# Side-chain swaps in a minibinder against YbaB

The starting design is a 76-residue minibinder that lays a strand and a helix against its target, the DNA-binding protein YbaB from Micromonospora.

Starting design: QSVDLSDEEARAHRERLRRILRPLVEGDPALAPLYAAVEAVEDPREARRRFGGVFRVTRDPEDDEISITLYFPRRR

Target: MNADAEAIAAAADEARRQGYTDPSLRAVRERVDGLAARIAALREESVEASDATGTVTARVTGDGEVAEVYLSPQAVRDLDADQLGAACLEAVRQAQTRLSTTLTDRIREITGNDGVDQPPAPRQALDEFLRGTGAVG

This is the structural model for those sequences.
Amino acid sequence: MNADAEAIAAAADEARRQGYTDPSLRAVRERVDGLAARIAALREESVEASDATGTVTARVTGDGEVAEVYLSPQAVRDLDADQLGAACLEAVRQAQTRLSTTLTDRIREITGNDGVDQPPAPRQALDEFLRGTGAVG
Amino acid sequence: QSVDLSDEEARAHRERLRRILRPLVEGDPALAPLYAAVEAVEDPREARRRFGGVFRVTRDPEDDEISITLYFPRRR
């Protein structure tokens, strides 16, 4: 899970600790709880990417751990040990880069960052989420 | 379209992977979980039962080509 997703989860926990359990804030509390659950579910997402030749593919989970590495028949047939290691590393790094981008997009979707022509940076999306949860209307 | 290899064939490819991965992981910590998974498992079927498998070697029945998938156990 990238740092922006962790920051949003921590902010949601803090809001709950500050006592936003007041009945007059029920809709905000329910939205905060729903967003926190959706962000936590991102740990189960996965993203794939390949090395430059397209013969080795890595899949990483939302918490950034490598889940699988696939060696295609071309990789098994054509690559020596050094080339396989380099291809595995490249595929993992590409998958981690794609994960970072994918999580940024998913956080924007989850936080409902609407009404702007340009999507904000992930940090700004977190700040706007926190303002939205503290406002009625 | 893919068919898993026998345990004997899978064991042979696991040994090939072990030899390939050992020196590469020594140079890059990002690959350490891959090597550790291959090193920790003596029997691919046991690894599959306990940890969701460490690797799978698959032969395509149409062209007899081999692919290899390495699985990393989730930490729990």
């Amino acid at each position: 899970m990238n740092a922006d997703a962790e920051a949003i989860a921590a902010a949601a926990d803090e809001a709950r600790r500050q006592g936003y359990t007041d009945p007059s804030l029920r809709a905000v509390r329910e939205r905060v709880d729903g967003l926190a659950a959706r962000i936590a579910a991102l740990r189960e997402e996965s993203v794939e990417a390949s090395d430059a030749t397209g013969t080795v593919t890595a899949r990483v989970t939302g918490d950034g751990e490598v889940a699988e590495v696939y060696l295609s028949p071309q990789a098994v047939r054509d690559l020596d040990a050094d080339q396989l290691g380099a291809a595995c590393l490249e595929a993992v790094r590409q998958a981690q880069t794609r994960l970072s981008t994918t999580l940024t997009d998913r956080i924007r979707e989850i936080t409902g960052n609407d009404g702007v022509d340009q999507p904000p940076a992930p940090r700004q999306a977190l700040d706007e989420f926190l303002r939205g949860t503290g406002a009625v209307g | 379209q893919s068919v898993d290899l026998s345990d004997e064939e899978a064991r042979a490819h696991r040994e090939r992977l072990r030899r390939i991965l050992r020196p590469l992981v020594e140079g890059d910590p990002a690959l350490a979980p891959l090597y550790a998974a291959v090193e920790a498992v003596e029997d691919p079927r046991e690894a599959r039962r306990r940890f969701g498998g460490v690797f799978r070697v698959t032969r395509d029945p149409e062209d007899d080509e081999i692919s290899i998938t390495l699985y990393f156990p989730r930490r729990r």

The binder's second strand pairs with a target strand, with backbone hydrogen bonds running from Ile68, Leu70 and Phe72 to target Leu71, Val69 and Ala67, respectively. Binder Glu65 forms a salt bridge with target Arg77. From the binder's first helix, Ile20 rests on target Ala81 and Leu84, and Arg16 hydrogen-bonds to the backbone of target Val76.

All structures and outcomes here are model predictions, untested by experiment. Residues belong to the binder unless marked as the target's.

## Ile20Val, Arg22Ala and Ile68Leu

What do Ile20Val and Arg22Ala in the first helix do alongside Ile68Leu in the strand? The calculation disfavors them, and the start remains the working design. Ile20 and Ile68 normally meet hydrophobic target residues, while Arg22 has no steady partner. The mutant cannot be placed reliably, so its contacts cannot show which swap is responsible.

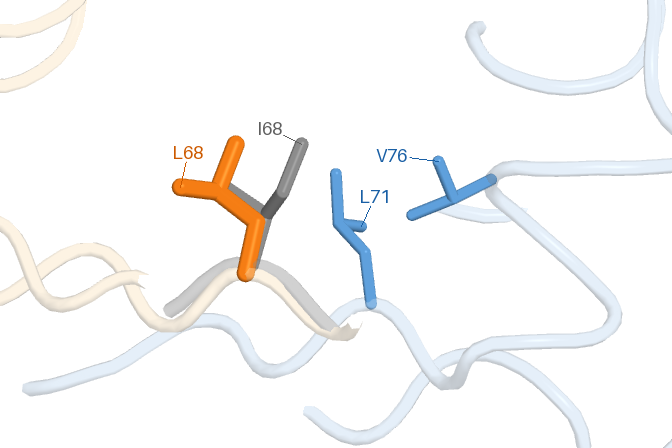
Ile68Leu is shown with target Leu71 and Val76, the old side chain gray, the new one orange and the target's residues blue. Only one of the repeated predictions is pictured each time, with dashes for its possible hydrogen bonds; the description keeps to bonds found in a majority of the models.

## Gly27His and Ile66Gln

How does Gly27His in the first helix fare with Ile66Gln in the strand? The pair is favored and becomes the working design. Where glycine has no lasting contact, histidine lies against target Leu89 and Arg93 and hydrogen-bonds to target Gln96. Position 66 only grazes the target either way. Elsewhere, Arg19 gains a salt bridge to target Asp82, and Arg16 loses its hydrogen bond. Wider helix contact is a plausible cause, though neither swap is tested alone.

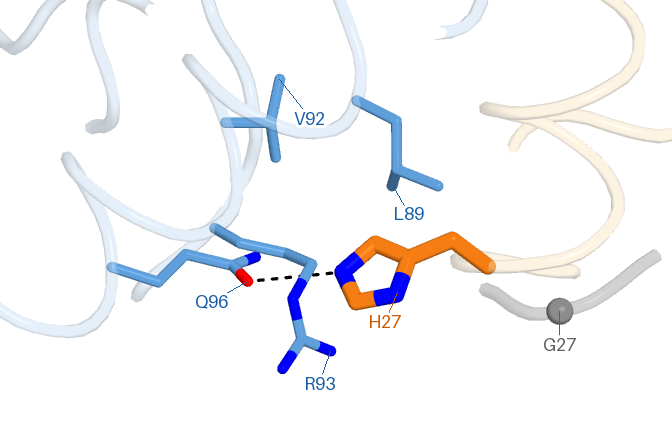
Gly27His appears beside target Leu89, Val92, Arg93 and Gln96, with the old binder laid onto the new pose.

## Pro23Ser

What happens with Pro23Ser, within the first helix? The calculation favors it, and it is carried forward. Proline touches target Gly85 and Leu89, whereas serine keeps only the first. Arg16 now meets target Leu84, Arg74 pairs with target Asp63 while nearing the like-charged target Arg43, and Ser67 leaves target Ser72. Serine restores the backbone NH that proline lacks, which may let the helix settle better.

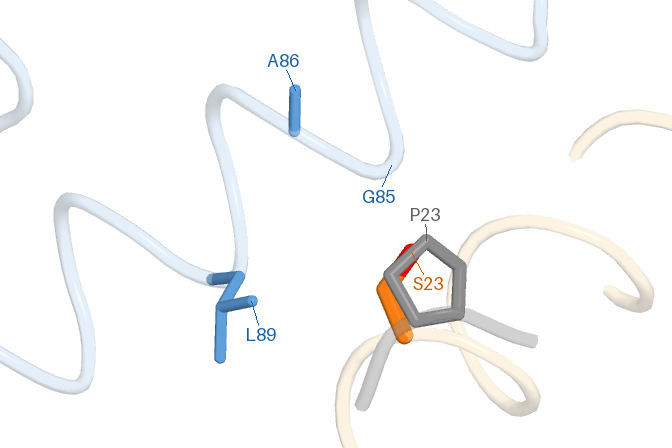
Pro23Ser is shown with target Gly85, Ala86 and Leu89.

## Leu24Ile and Glu65Gln

How do two conservative swaps, Leu24Ile in the helix and Glu65Gln in the strand, turn out? They are strongly disfavored. Position 24 keeps target Cys88 but trades target Val92 for Gly85. Neutral Gln65 stays on target Pro73 without the salt bridge to target Arg77, and Arg19 loses its bridge too, although Arg16 gains hydrogen bonds to the target's backbone. Shifted packing and lost charge pairs may both contribute.

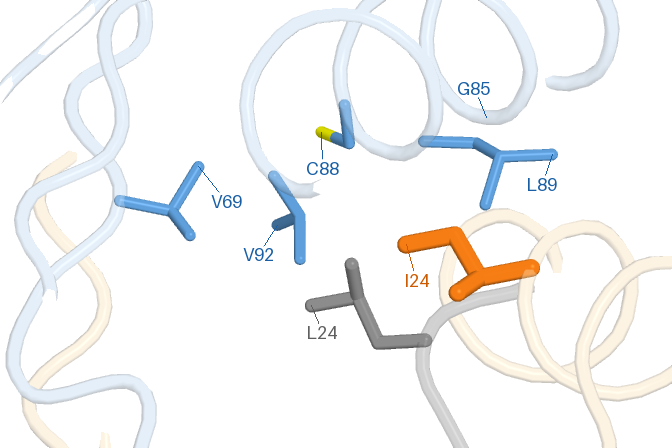
Leu24Ile is drawn among target Val69, Gly85, Cys88, Leu89 and Val92.

## Ile68Tyr

What does Ile68Tyr do in the strand? The calculation strongly disfavors it. Isoleucine fits against target Leu71 and Val76, while the tyrosine mutant has no dependable placement. A long ring with a polar tip is probably too bulky for this hydrophobic spot.

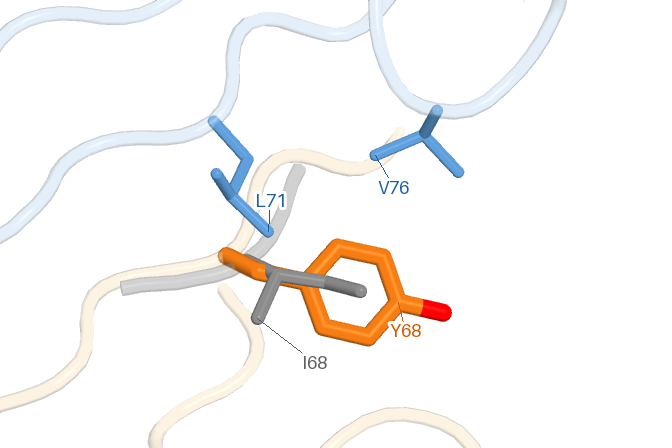
Ile68Tyr is shown beside target Leu71 and Val76.

## Glu65Gln, Leu70Ile and Tyr71Phe

How does the strand respond to Glu65Gln, Leu70Ile and Tyr71Phe? This mutant is disfavored. Gln65 again gives up the salt bridge to target Arg77. Ile70 keeps the backbone bond but loses leucine's side-chain contact with target Val69 and Leu71, while Phe71 lies on target Glu68 as tyrosine does. The losses at 65 and 70 are possible causes that cannot be separated here.

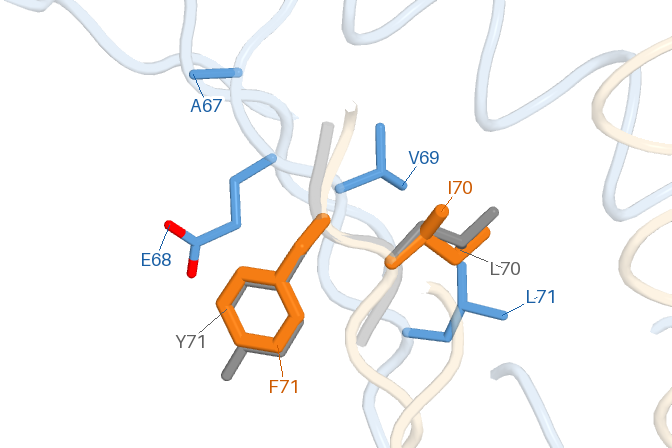
Leu70Ile and Tyr71Phe appear with target Ala67, Glu68, Val69 and Leu71.

## Glu15Asp, Arg19His and Leu70Ala

What follows from Glu15Asp and Arg19His in the helix, with Leu70Ala in the strand? The calculation disfavors the combination. Position 15 loses a glancing touch on target Ala81, and His19 stays on that alanine but lacks arginine's bridge to target Asp82. Ala70 preserves strand pairing, yet its methyl group seems too short to nestle against target Val69 and Leu71. No single swap can be blamed.

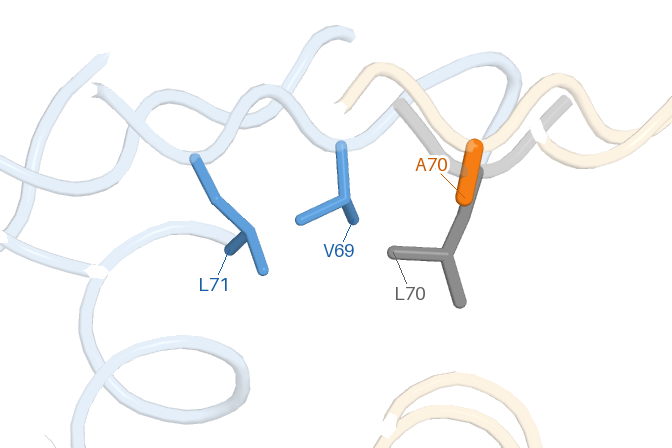
Leu70Ala is shown with target Val69 and Leu71.

## Leu70Met

What about Leu70Met alone? The calculation is essentially indifferent, and the working design keeps leucine. Methionine retains the backbone bond to target Val69 but not the packing against target Val69 and Leu71. That packing therefore seems dispensable here, which cautions against blaming the previous two outcomes on its loss alone.

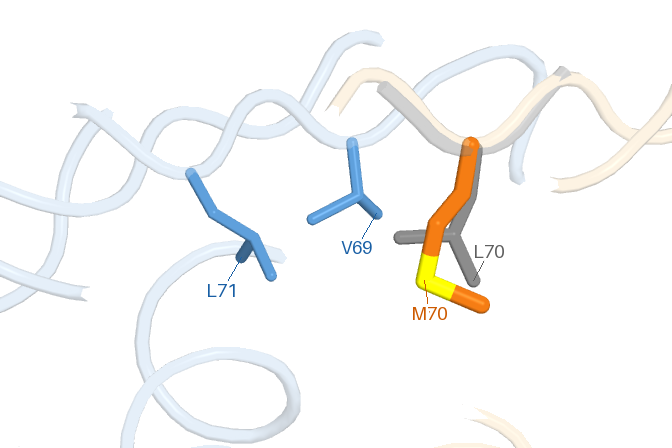
Leu70Met is drawn beside target Val69 and Leu71.

## Asp28Asn, Ile68Trp and Arg74Asn

How do the loop swaps Asp28Asn and Arg74Asn fare with Ile68Trp in the strand? They are heavily disfavored. In the working design, Asp28 skims target Glu65 and Val66, Ile68 meets target Leu71 and Val76, and Arg74 pairs with target Asp63. The mutant yields no trustworthy complex. Crowding by tryptophan would agree with the tyrosine result, but the loop swaps may also matter.

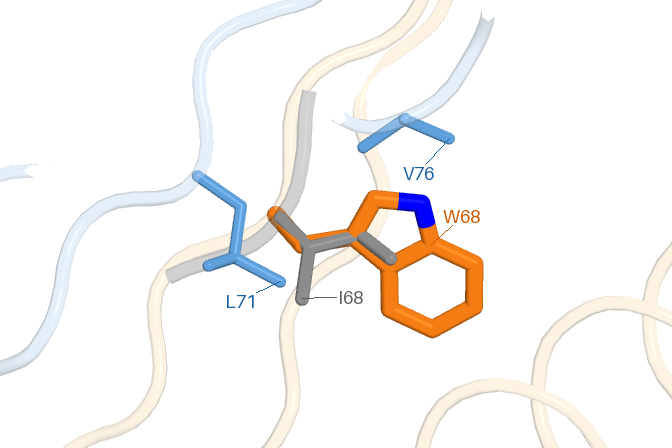
Ile68Trp appears with target Leu71 and Val76.

## Asp28Met and Leu70Phe

What comes of Asp28Met in the loop and Leu70Phe in the strand? The calculation disfavors them by a wide margin. The binder's position becomes uncertain, leaving no new contacts to read. A rigid ring may not fit where leucine meets target Val69 and Leu71, or the loop may depend on aspartate.

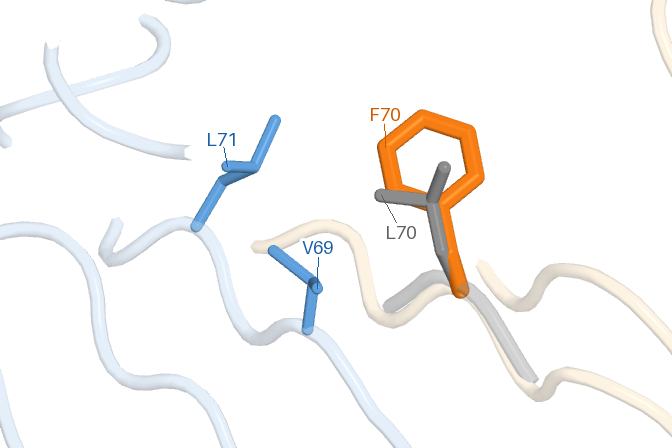
Leu70Phe is shown with target Val69 and Leu71.

## Arg19Met, Tyr71Phe and Phe72Met

Where does Arg19Met in the helix lead, together with Tyr71Phe and Phe72Met in the strand? The mutant comes out about level and is not adopted. Met19 touches target Ala81 and Asp82 without arginine's salt bridge. Phe71 still meets target Glu68, and Met72 preserves phenylalanine's contacts with target Val66 and Ala67, including the backbone bond. These positions appear to accept other side chains that cover similar surface.

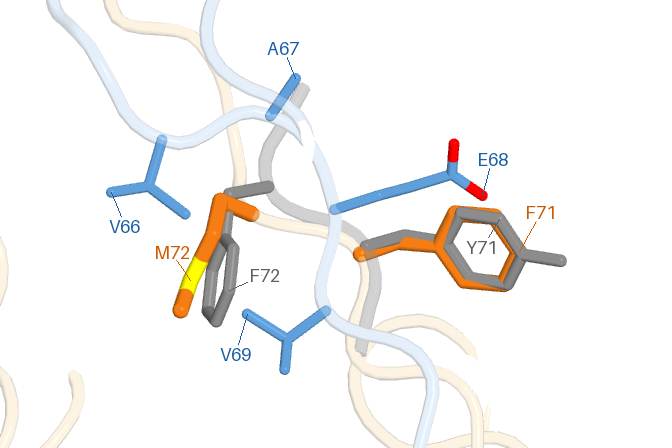
Phe72Met and Tyr71Phe are drawn with target Val66, Ala67, Glu68 and Val69.

## Gln66Phe

What is the effect of Gln66Phe in the strand? It is strongly disfavored by the calculation. Both side chains merely brush target Ser72, Pro73 and Val76. Leu70 slips off target Leu71, but that also happens in mutants that come out level, so the contacts do not explain this result.

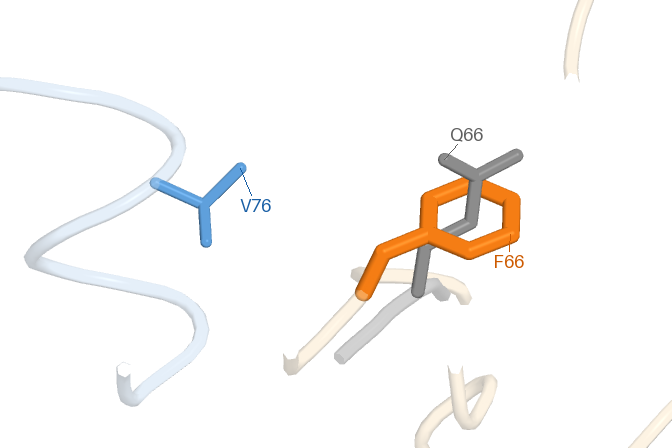
Gln66Phe is shown near target Val76.

## Arg76Glu

How does Arg76Glu, a charge reversal at the binder's tail, fare? It makes little difference, and arginine stays. Arginine grazes target Arg43, while glutamate has no steady partner. Arg74 is no longer close to target Arg43, and Thr69 loses touch with target Glu68. The last residue probably contributes little to the interface.

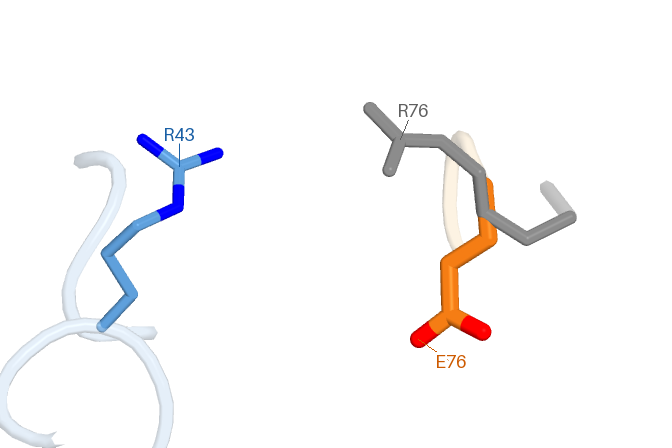
Arg76Glu appears with target Arg43.

## Phe72Leu

What does Phe72Leu do in the strand? It is neither favored nor disfavored, so phenylalanine remains. Leucine keeps the contact with target Val66 and the backbone bond to target Ala67, though it no longer packs against that alanine. As with methionine, the result suggests that an aromatic ring is optional here.

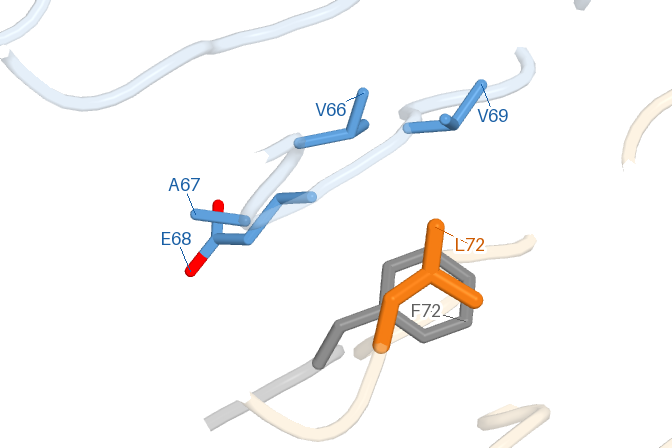
Phe72Leu is shown with target Val66, Ala67, Glu68 and Val69.

## Asp28Glu

What happens when Asp28Glu lengthens a loop side chain by one carbon? The calculation strongly disfavors it. Aspartate only skims target Glu65 and Val66, whereas glutamate rests on target Val66 and hydrogen-bonds to target Gln96. These added contacts do not account for the outcome. Aspartate often shapes the turn after a helix, and the longer side chain may do that poorly.

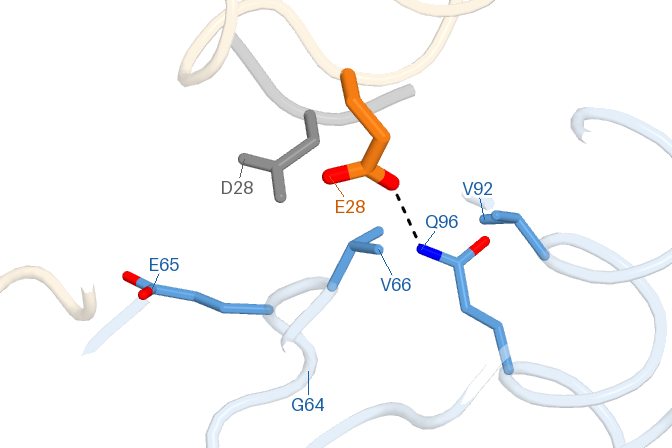
Asp28Glu is drawn among target Gly64, Glu65, Val66, Val92 and Gln96.

## Arg16Ile, His27Ala and Thr69Arg

How do Arg16Ile and His27Ala in the helix combine with Thr69Arg in the strand? The calculation favors this mutant, which becomes the working design. Ile16 keeps the contact with target Leu84. Ala27 gives up histidine's contact with target Leu89, which Glu26 now covers, and its backbone hydrogen-bonds to target Gln96. Where threonine simply touches target Glu68, Arg69 forms a salt bridge and also lies against target Tyr70. Ile20 gains target Leu71, and Asp28 settles on target Glu65. The new charge pair and a closer-fitting helix may both help, but the credit belongs to the set.

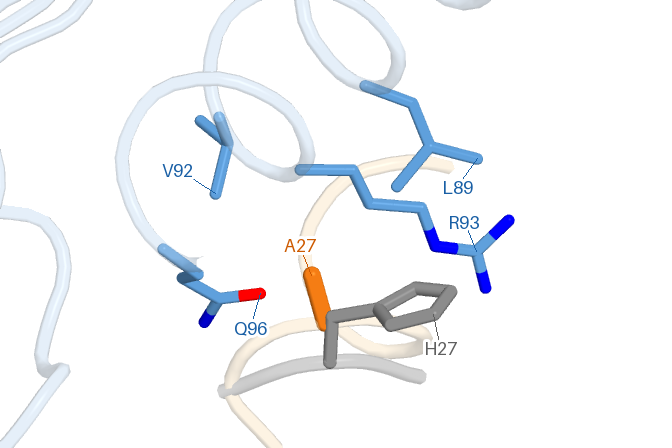
His27Ala is shown with target Leu89, Val92, Arg93 and Gln96.

## Ile20Tyr and Leu70Trp

What results from Ile20Tyr in the helix and Leu70Trp in the strand? The pair is strongly disfavored. Ile20 sits against target Leu71, Leu84 and Cys88, and Leu70 against target Val69 and Leu71. With both enlarged, no reliable arrangement emerges, perhaps because the rings overfill this shared hydrophobic patch.

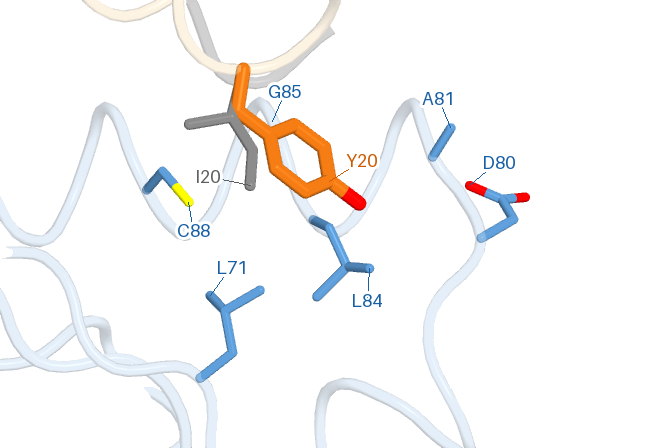
Ile20Tyr appears among target Leu71, Asp80, Ala81, Leu84, Gly85 and Cys88.

## The resulting design

The best design overall carries Arg16Ile, Pro23Ser, Gly27Ala (by way of histidine), Ile66Gln and Thr69Arg. The calculation favors it greatly over the start and predicts its interface with confidence.

Final design: QSVDLSDEEARAHREILRRILRSLVEADPALAPLYAAVEAVEDPREARRRFGGVFRVTRDPEDDEQSIRLYFPRRR

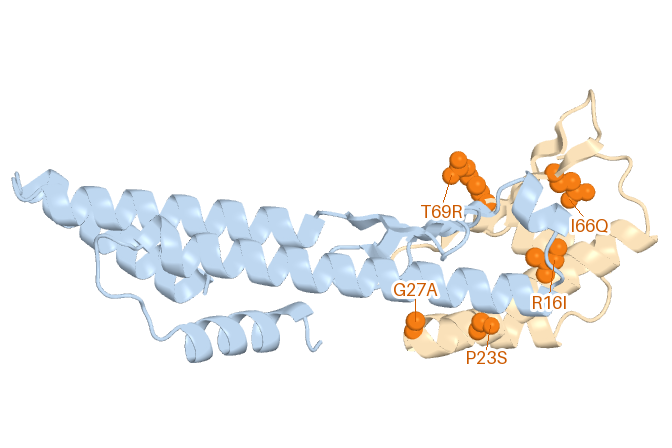
The whole final complex shows the target in pale blue and the binder in pale orange, with side chains that differ from the start as orange spheres.

## What YbaB wants from a binder

The predictions favor a strand whose positions 68, 70 and 72 pair with the backbone of target Leu71, Val69 and Ala67. They prefer isoleucine at 68, accept leucine or methionine at 70, and allow phenylalanine, leucine or methionine at 72. The favored strand also matches the target's charges, with binder Glu65 facing target Arg77 and binder Arg69 facing target Glu68.

Beside it, the favored helix sets aliphatic Ile16, Ile20 and Leu24 along target Leu84, Cys88 and Val92. It has serine in place of proline at 23 and alanine at 27, while Arg19 and Glu26 pair with target Asp82 and Arg93, although the bridge from Arg19 appears replaceable.

The clearest things to avoid, each disfavored alone, are tyrosine at 68, phenylalanine in place of Gln66 and glutamate in place of Asp28. Aromatic rings at 20 or 70, tryptophan at 68, isoleucine at 24 and glutamine at 65 are also suspect, though they appear only alongside other swaps. Overall, the predictions favor medium-sized hydrophobic side chains at the center of the interface and complementary charges around it.